A phenylalanine, exposed on a helix among other aromatic side chains, lay at the heart of the site that this nanobody covered on a tetratricopeptide repeat protein from Proteus mirabilis.

Target sequence, possibly a single domain: VKQDYHNAFLWSQKAAEQGEALAQLRLGNLYYDGQGVKQDYHNAFLWTQKAAEQGEALAQLRLGNLYYDGQGVKQDYHNAFLWFQKAAE

Starting nanobody: QVQLVESGGGLVQAGGSLRLSCVVSGSIPSRYIEGWYRQAPGKQRELVAAISGEDSTFYVDSVKGRFTISKDNAKKTVYLQMNSLKPEDTADYFCNLINIINLLGRVWGQGTQVTVSS

Backbone model:
């Protein structure tokens, strides 16, 4: 239900701000989907980028797709391909 | 499950051309990247060119303007047209498919050898 999503957002935000990569990915996903928080592709990109830079493969995949689709960031196939390659390593 | 079979390699003189083919079979994902990679003796495998399901392409600087990646969806085949070949292009060439929905099943073929003589 909606209150459960908002509580999940708050918990994810706290953990993500402490640097936990999976929480950063989860926070990025919550912003992407607008679950527990208003949908915001720019914040989805920023938090997903933080997780991807810490080596989280699913975050690297999401970041590649954000660049590929131009969601929250200017579309950039070159960066998309680089992040897809890194995620597949 | 996806399988890849490369062909078209061989011996060619510097300045020559070759066209590599990669036949893709099995369940191709709805979003993917296909790429050609090469591995020279004693070197790590490196990306050469890539193409998306939407026909967006990428080339490394060393082959830009000389190599062209393309695909024929009806034949489920990805091509690498290699022109103006140089001895430093000598390597095993591999095609690869990356499922960009879930990363499951990064798939390599067995490779095809390209030798460019001076």
């Amino acid at each position: 239900v909606k209150q459960d999503y908002h509580n999940a957002f708050l918990w994810s935000q706290k953990a993500a701000e402490q640097g936990e990569a999976l929480a950063q990915l989860r926070l990025g996903n919550l912003y992407y989907d607008g679950q527990g928080v208003k949908q915001d592709y720019h914040n989805a990109f920023l938090w997903t980028q933080k997780a991807a830079e810490q080596g989280e493969a699913l975050a690297q995949l999401r970041l590649g797709n954000l660049y590929y689709d131009g969601q929250g960031v200017k579309q950039d196939y070159h960066n998309a391909f680089l992040w897809f390659q890194k995620a597949a390593e | 499950q996806v399988q890849l079979v490369e062909s078209g390699g061989g011996l060619v003189q510097a300045g020559g051309s070759l066209r590599l083919s990669c036949v893709v079979s099995g369940s191709i994902p709805s979003r993917y990247i296909e790429g050609w990679y090469r591995q020279a003796p004693g070197k790590q495998r490196e990306l050469v060119a890539a193409i998306s399901g939407e026909d967006s392409t990428f080339y490394v600087d060393s082959v830009k303007g000389r190599f062209t990646i393309s695909k024929d969806n009806a034949k489920k085949t990805v091509y690498l047209q290699m022109n103006s070949l140089k001895p430093e292009d000598t390597a095993d060439y591999f095609c690869n498919l990356i499922n960009i929905i879930n990363l499951l099943g990064r798939v390599w073929g067995q490779g095809t050898q390209v030798t460019v003589s001076s």

Binding was never measured; every structure and outcome here came from computational prediction.

That residue, target Phe81, met binder Ile33, Ala50, Ser52 and Phe58. The binder's CDR1 faced a polar patch at target Asn65 and Asp69, while CDR3 covered a hydrophobic stretch around target Leu61 and Phe84. Each step was compared with the baseline, the best design up to that point.

The first step paired Arg31Leu with Ile101Val and gave a predicted loss. Binder Arg31 had hydrogen-bonded to target Asn65, leaned on Tyr68 and formed a salt bridge with Asp69, whereas Ile101 only grazed target Leu61. Leucine can make neither polar link, a plausible cause, but the mutations were not separated and the variant could not be placed reliably on the target.

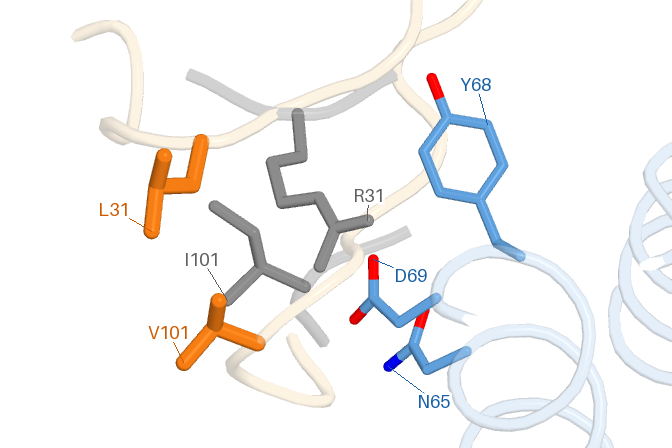
Arg31Leu and Ile101Val with target Asn65, Tyr68 and Asp69, showing old side chains in gray, new ones in orange and target residues in blue. The close-ups each come from a single predicted structure, whose polar contacts are dashed; the description keeps to bonds found in a majority of the models.

Arg31Lys with Leu103Ser also brought a predicted loss, and no dependable binding geometry. Lysine kept the charge but lacked arginine's broad hydrogen-bonding head. Serine put a small polar group where binder Leu103 had nestled among target Ala57, Leu61 and Ala87. Either could have been costly.

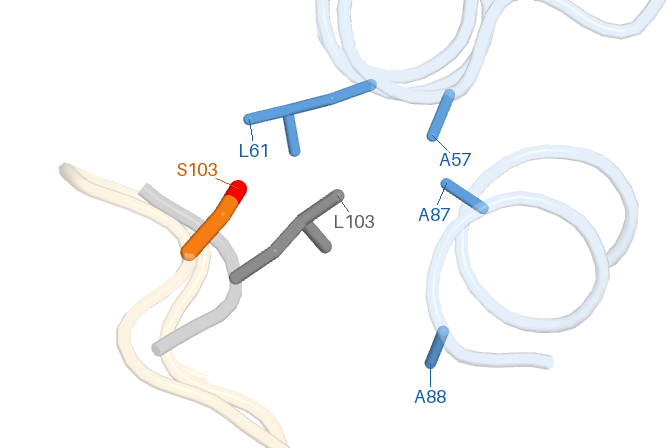
Leu103Ser, laid onto the earlier pose, with target Ala57, Leu61, Ala87 and Ala88.

Ser52Thr and Leu103Ile left the prediction about level, so the baseline stayed. Thr52 still touched target Tyr68 but lost serine's hydrogen bond to it and the contact with Phe81, while Ile103 found no steady partner. The binder shifted: its Arg31 let go of target Asn65, while its Leu47 reached target Phe84. Such exchanges may have cancelled out.

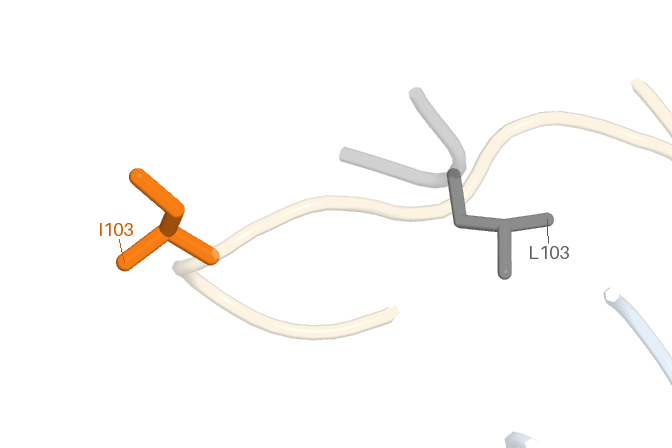
Leu103Ile, with the old binder laid onto the new pose and no target residue near enough to draw.

A predicted loss followed Ile100Phe. In CDR3, Ile100 had rested against target Phe84 while its backbone hydrogen-bonded to target Asn65. A rigid ring may have been too bulky for that arrangement, though the modelled complex was too uncertain to show it.

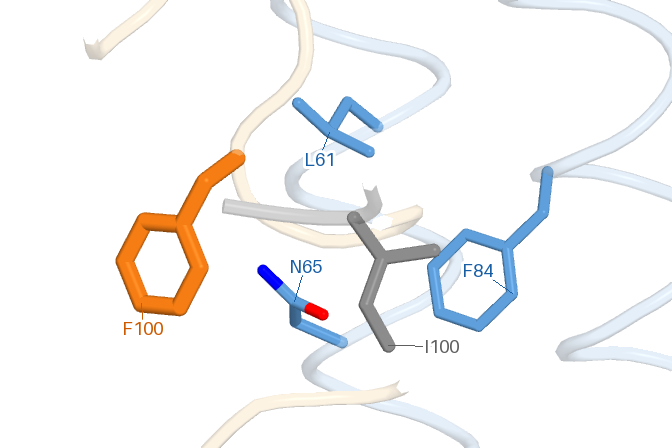
Ile100Phe with target Leu61, Asn65 and Phe84.

Next door, Ile101Asp produced a predicted loss and left the binder's placement in doubt. The isoleucine's faint contact with target Leu61 hardly explained this. Possibly a charge was unwelcome so close to a hydrophobic surface.

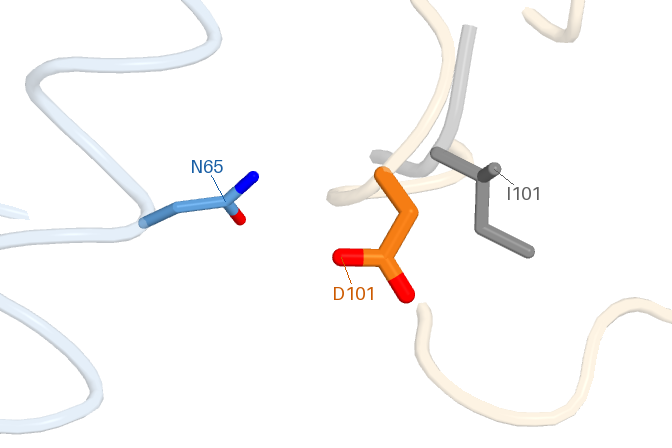
Ile101Asp with target Asn65.

Combining Arg31Lys with Ile100Trp led to a predicted loss, again without a trustworthy complex. Both of the binder's hydrogen-bond partners for target Asn65 changed at once. Tryptophan may have crowded the space beside target Phe84, but its effect could not be told from the lysine's.

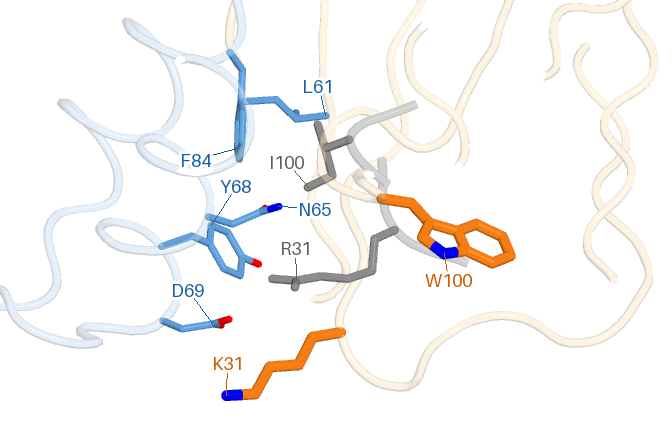
Ile100Trp and Arg31Lys with target Leu61, Asn65, Tyr68, Asp69 and Phe84.

For Arg31Lys with Phe58Trp, the result was another predicted loss. Binder Phe58 had lain against target His78 and Phe81, and where the larger ring would sit remained unresolved. Every variant carrying Lys31 had fared poorly, but always alongside a second mutation, so the case against lysine was circumstantial.

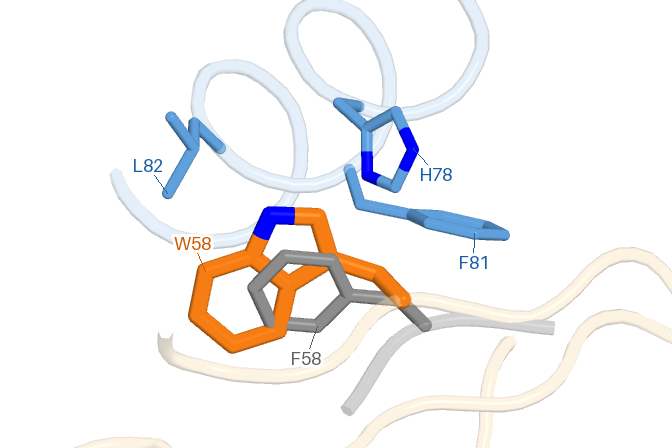
Phe58Trp with target His78, Phe81 and Leu82.

Ser56Val with Ile98Leu gave a predicted gain. In CDR2, Ser56 had touched only target Tyr77, and valine reached Phe81 as well. In CDR3, Leu98 kept isoleucine's contact with target Ala88 and added Phe84, while binder Leu103 picked up target Leu58. Fuller hydrophobic cover of the aromatic rings probably helped, though neither mutation could take sole credit. Both entered the baseline.

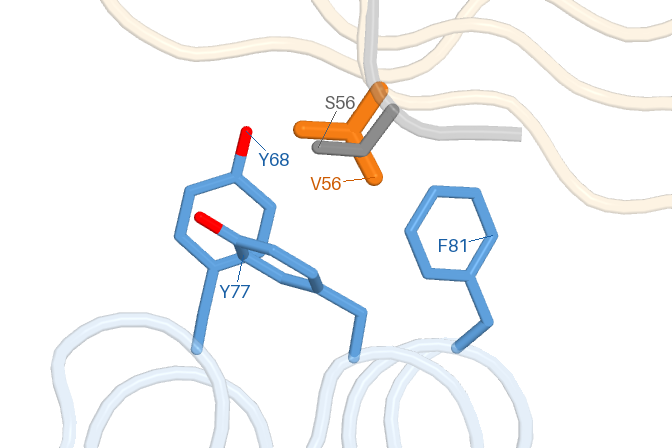
Ser56Val with target Tyr68, Tyr77 and Phe81.

On that new baseline, Ile100Ser plus Leu103Val registered a predicted loss. Binder Ile100 had been covering target Leu61 and Phe84, and Leu103 had spanned target Ala57, Leu58, Leu61 and Ala87. No reliable pose emerged, but the shorter side chains likely left this greasy surface underfilled.

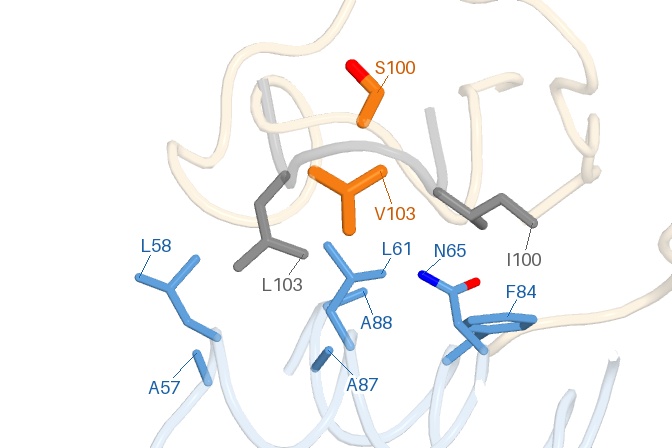
Leu103Val and Ile100Ser with target Ala57, Leu58, Leu61, Asn65, Phe84 and Ala87.

Enlarging the side chain with Leu103Trp likewise meant a predicted loss and an uncertain complex. The target's alanine and leucine patch apparently called for a particular shape as well as hydrophobicity, since even isoleucine had failed to hold leucine's contacts in an earlier pairing.

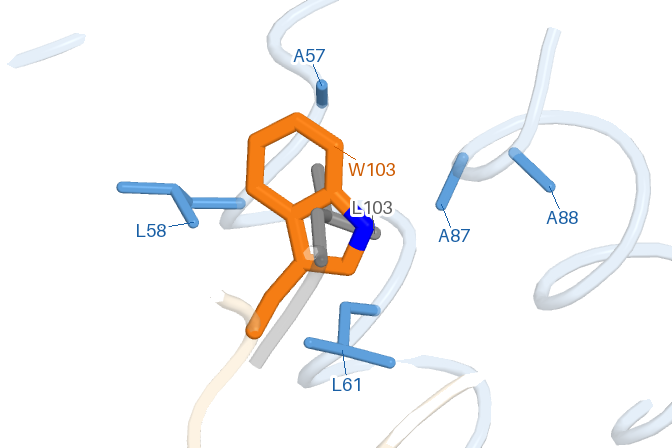
Leu103Trp with target Ala57, Leu58, Leu61, Ala87 and Ala88.

Back in CDR2, Val56Trp delivered a large predicted gain and was carried forward. The indole kept valine's contacts with target Tyr77 and Phe81 and extended to His78. Binder Leu47 and Leu98 also closed onto target Phe81, and binder Glu54 onto target Tyr77. Meanwhile, Leu47 left target Gln85, and binder Ser52 and Glu54 gave up their hydrogen bonds to target Tyr68. A broad ring against this aromatic cluster seemed to be worth more than those bonds.

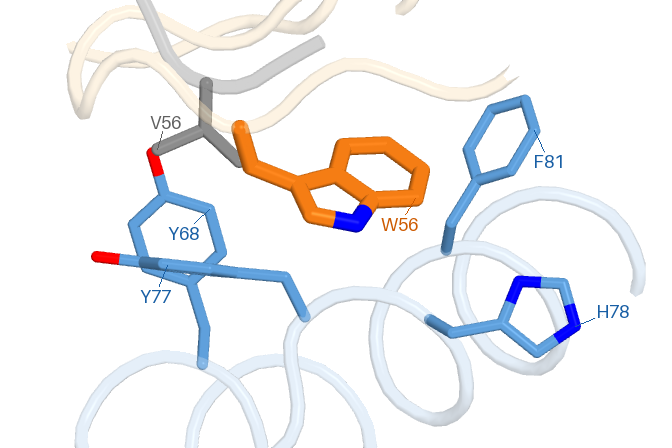
Val56Trp with target Tyr68, Tyr77, His78 and Phe81.

Glu54Asp came out as a predicted loss. The shorter acid restored a hydrogen bond to target Tyr68 but no longer reached Tyr77, and binder Leu98 slipped off target Phe81. Here too, covering the rings appeared to matter more than an extra polar link.

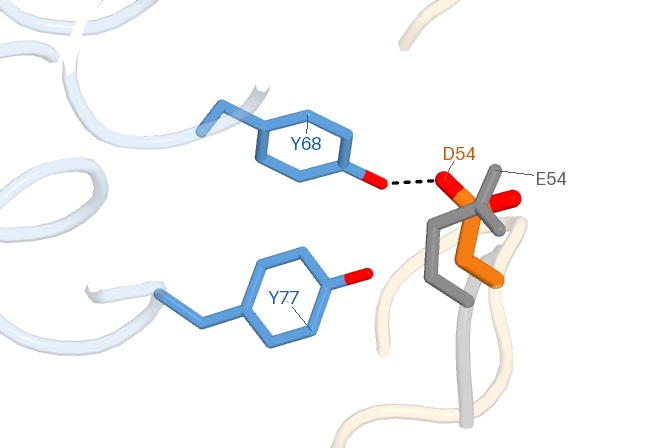
Glu54Asp with target Tyr68 and Tyr77.

With Ile100Arg came a predicted loss. Arginine preserved the backbone bond to target Asn65 and the contacts with Tyr68 and Phe84, and even added a hydrogen bond to Asn65. However, binder Arg31 lost its hold on target Asn65 and Tyr68, suggesting that the two arginines competed for one patch.

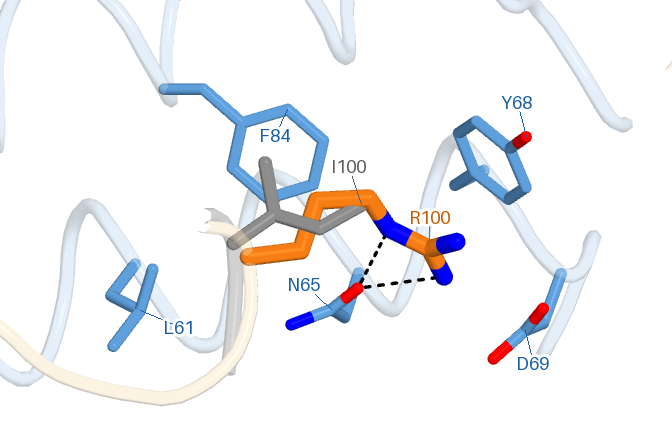
Ile100Arg with target Leu61, Asn65, Tyr68, Asp69 and Phe84.

Ser52Pro together with Trp56Val ended in a predicted loss. Proline met target Tyr77 and Phe81, where serine had merely skimmed Tyr68, but valine retained only Tyr77. Binder Glu54 also parted from target Tyr68 and Tyr77, and binder Leu98 from target Phe81. Given the earlier effect of Val56Trp alone, removing the indole was the likelier cause.

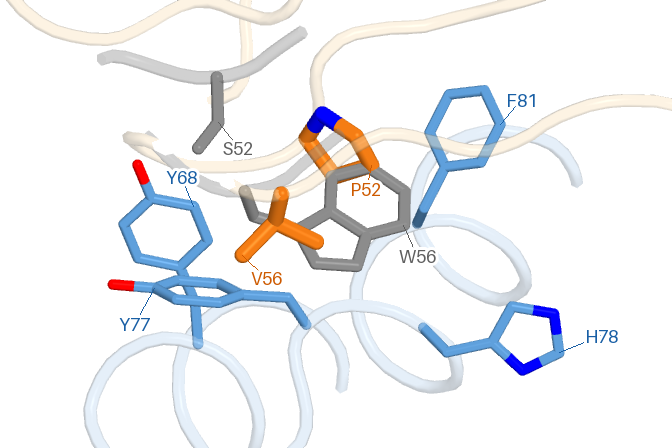
Trp56Val and Ser52Pro with target Tyr68, Tyr77, His78 and Phe81.

Phe58His and Arg106Asn yielded a predicted gain, and both joined the baseline. Histidine lay against target His78, as phenylalanine had. Asn106 gave up arginine's hydrogen bond to target Gln85 and only brushed Ala88, while binder Leu103 regained target Ala87. These contacts did not clearly explain the gain or show which mutation supplied it.

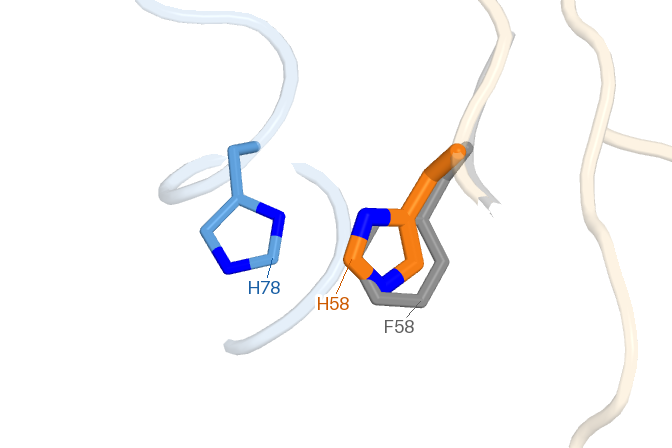
Phe58His with target His78.

Ser52Thr with Ile100Thr was essentially neutral in the prediction and was not kept. Thr52 settled more firmly on target Tyr68, which also gained a hydrogen bond with binder Glu54. Thr100 lost that tyrosine but kept target Phe84 and the backbone bond to Asn65, perhaps because threonine branches as isoleucine does.

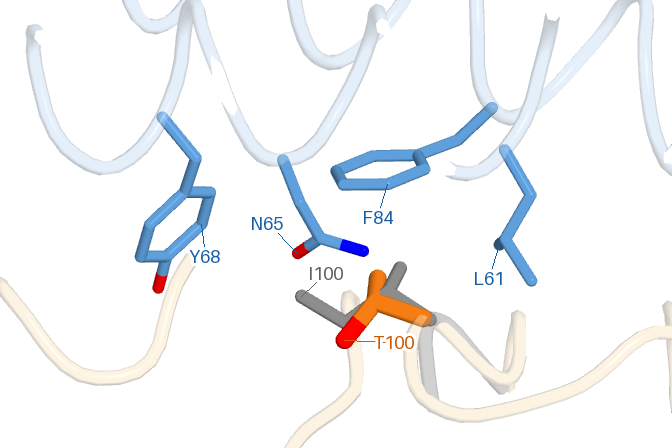
Ile100Thr with target Leu61, Asn65, Tyr68 and Phe84.

In CDR1, Pro29Ser caused a large predicted loss. Neither side chain made steady contact with the target, yet nearby binder Arg31 lost its links to target Asn65, Tyr68 and Asp69. Proline restricts the backbone and probably held the loop in a shape that presented the arginine, supporting the interface from outside it.

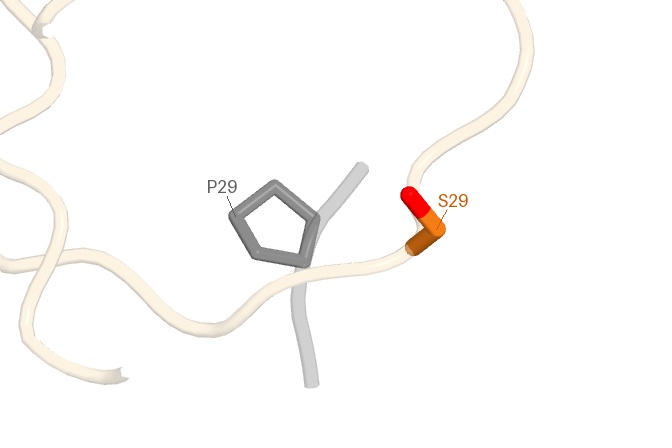
Pro29Ser, with no target residue near enough to draw.

Ser52Glu with Gly53Glu resulted in a large predicted loss, with no credible placement of the binder. Both small residues had sat just within reach of target Tyr68. Two long acids beside binder Glu54 may have brought crowding and repulsion, or the turn may have needed glycine's flexibility.

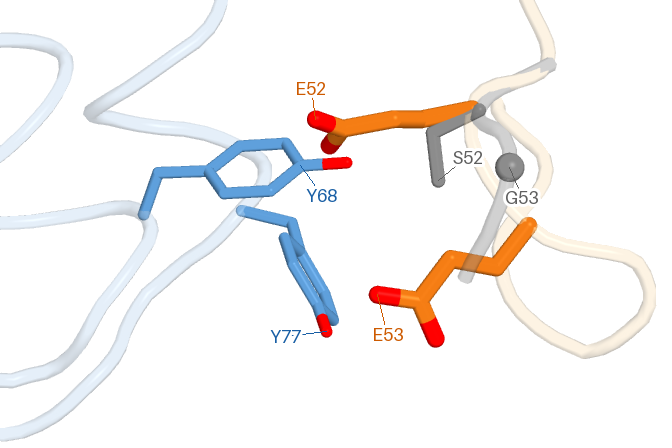
Ser52Glu and Gly53Glu, laid onto the earlier pose, with target Tyr68 and Tyr77.

The best design overall carried Ser56Trp, Phe58His, Ile98Leu and Arg106Asn. It showed a large predicted gain over the start, with a confidently modelled interface.

Final nanobody: QVQLVESGGGLVQAGGSLRLSCVVSGSIPSRYIEGWYRQAPGKQRELVAAISGEDWTHYVDSVKGRFTISKDNAKKTVYLQMNSLKPEDTADYFCNLLNIINLLGNVWGQGTQVTVSS

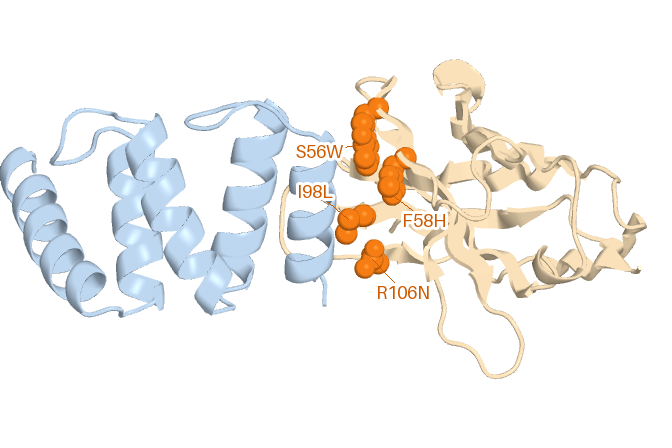
The final complex, with the target pale blue, the binder pale orange and side chains that differ from the start as orange spheres.

Above all, the predictions favored broad cover of target Tyr77, His78, Phe81 and Phe84. On the binder, that meant tryptophan at 56, supported by Ile33, Leu47, Ala50 and Leu98, with glutamate's reach at 54. Binder His58 and Asn106 were favored as a pair, and Tyr37 supplied a hydrogen bond to target Gln85. Target Asn65 and Asp69 were best served by binder Arg31, with Pro29 behind it. The hydrophobic stretch suited a compact, branched residue such as isoleucine at binder position 100, and leucine at 103.

The binder changes to avoid, on these predictions, were aromatic rings or arginine at 100, aspartate at 101, tryptophan at 103, paired acids at 52 and 53, and loss of Pro29. Replacing Arg31 or shrinking Leu103 also looked unfavorable, although that evidence came only from combined mutations.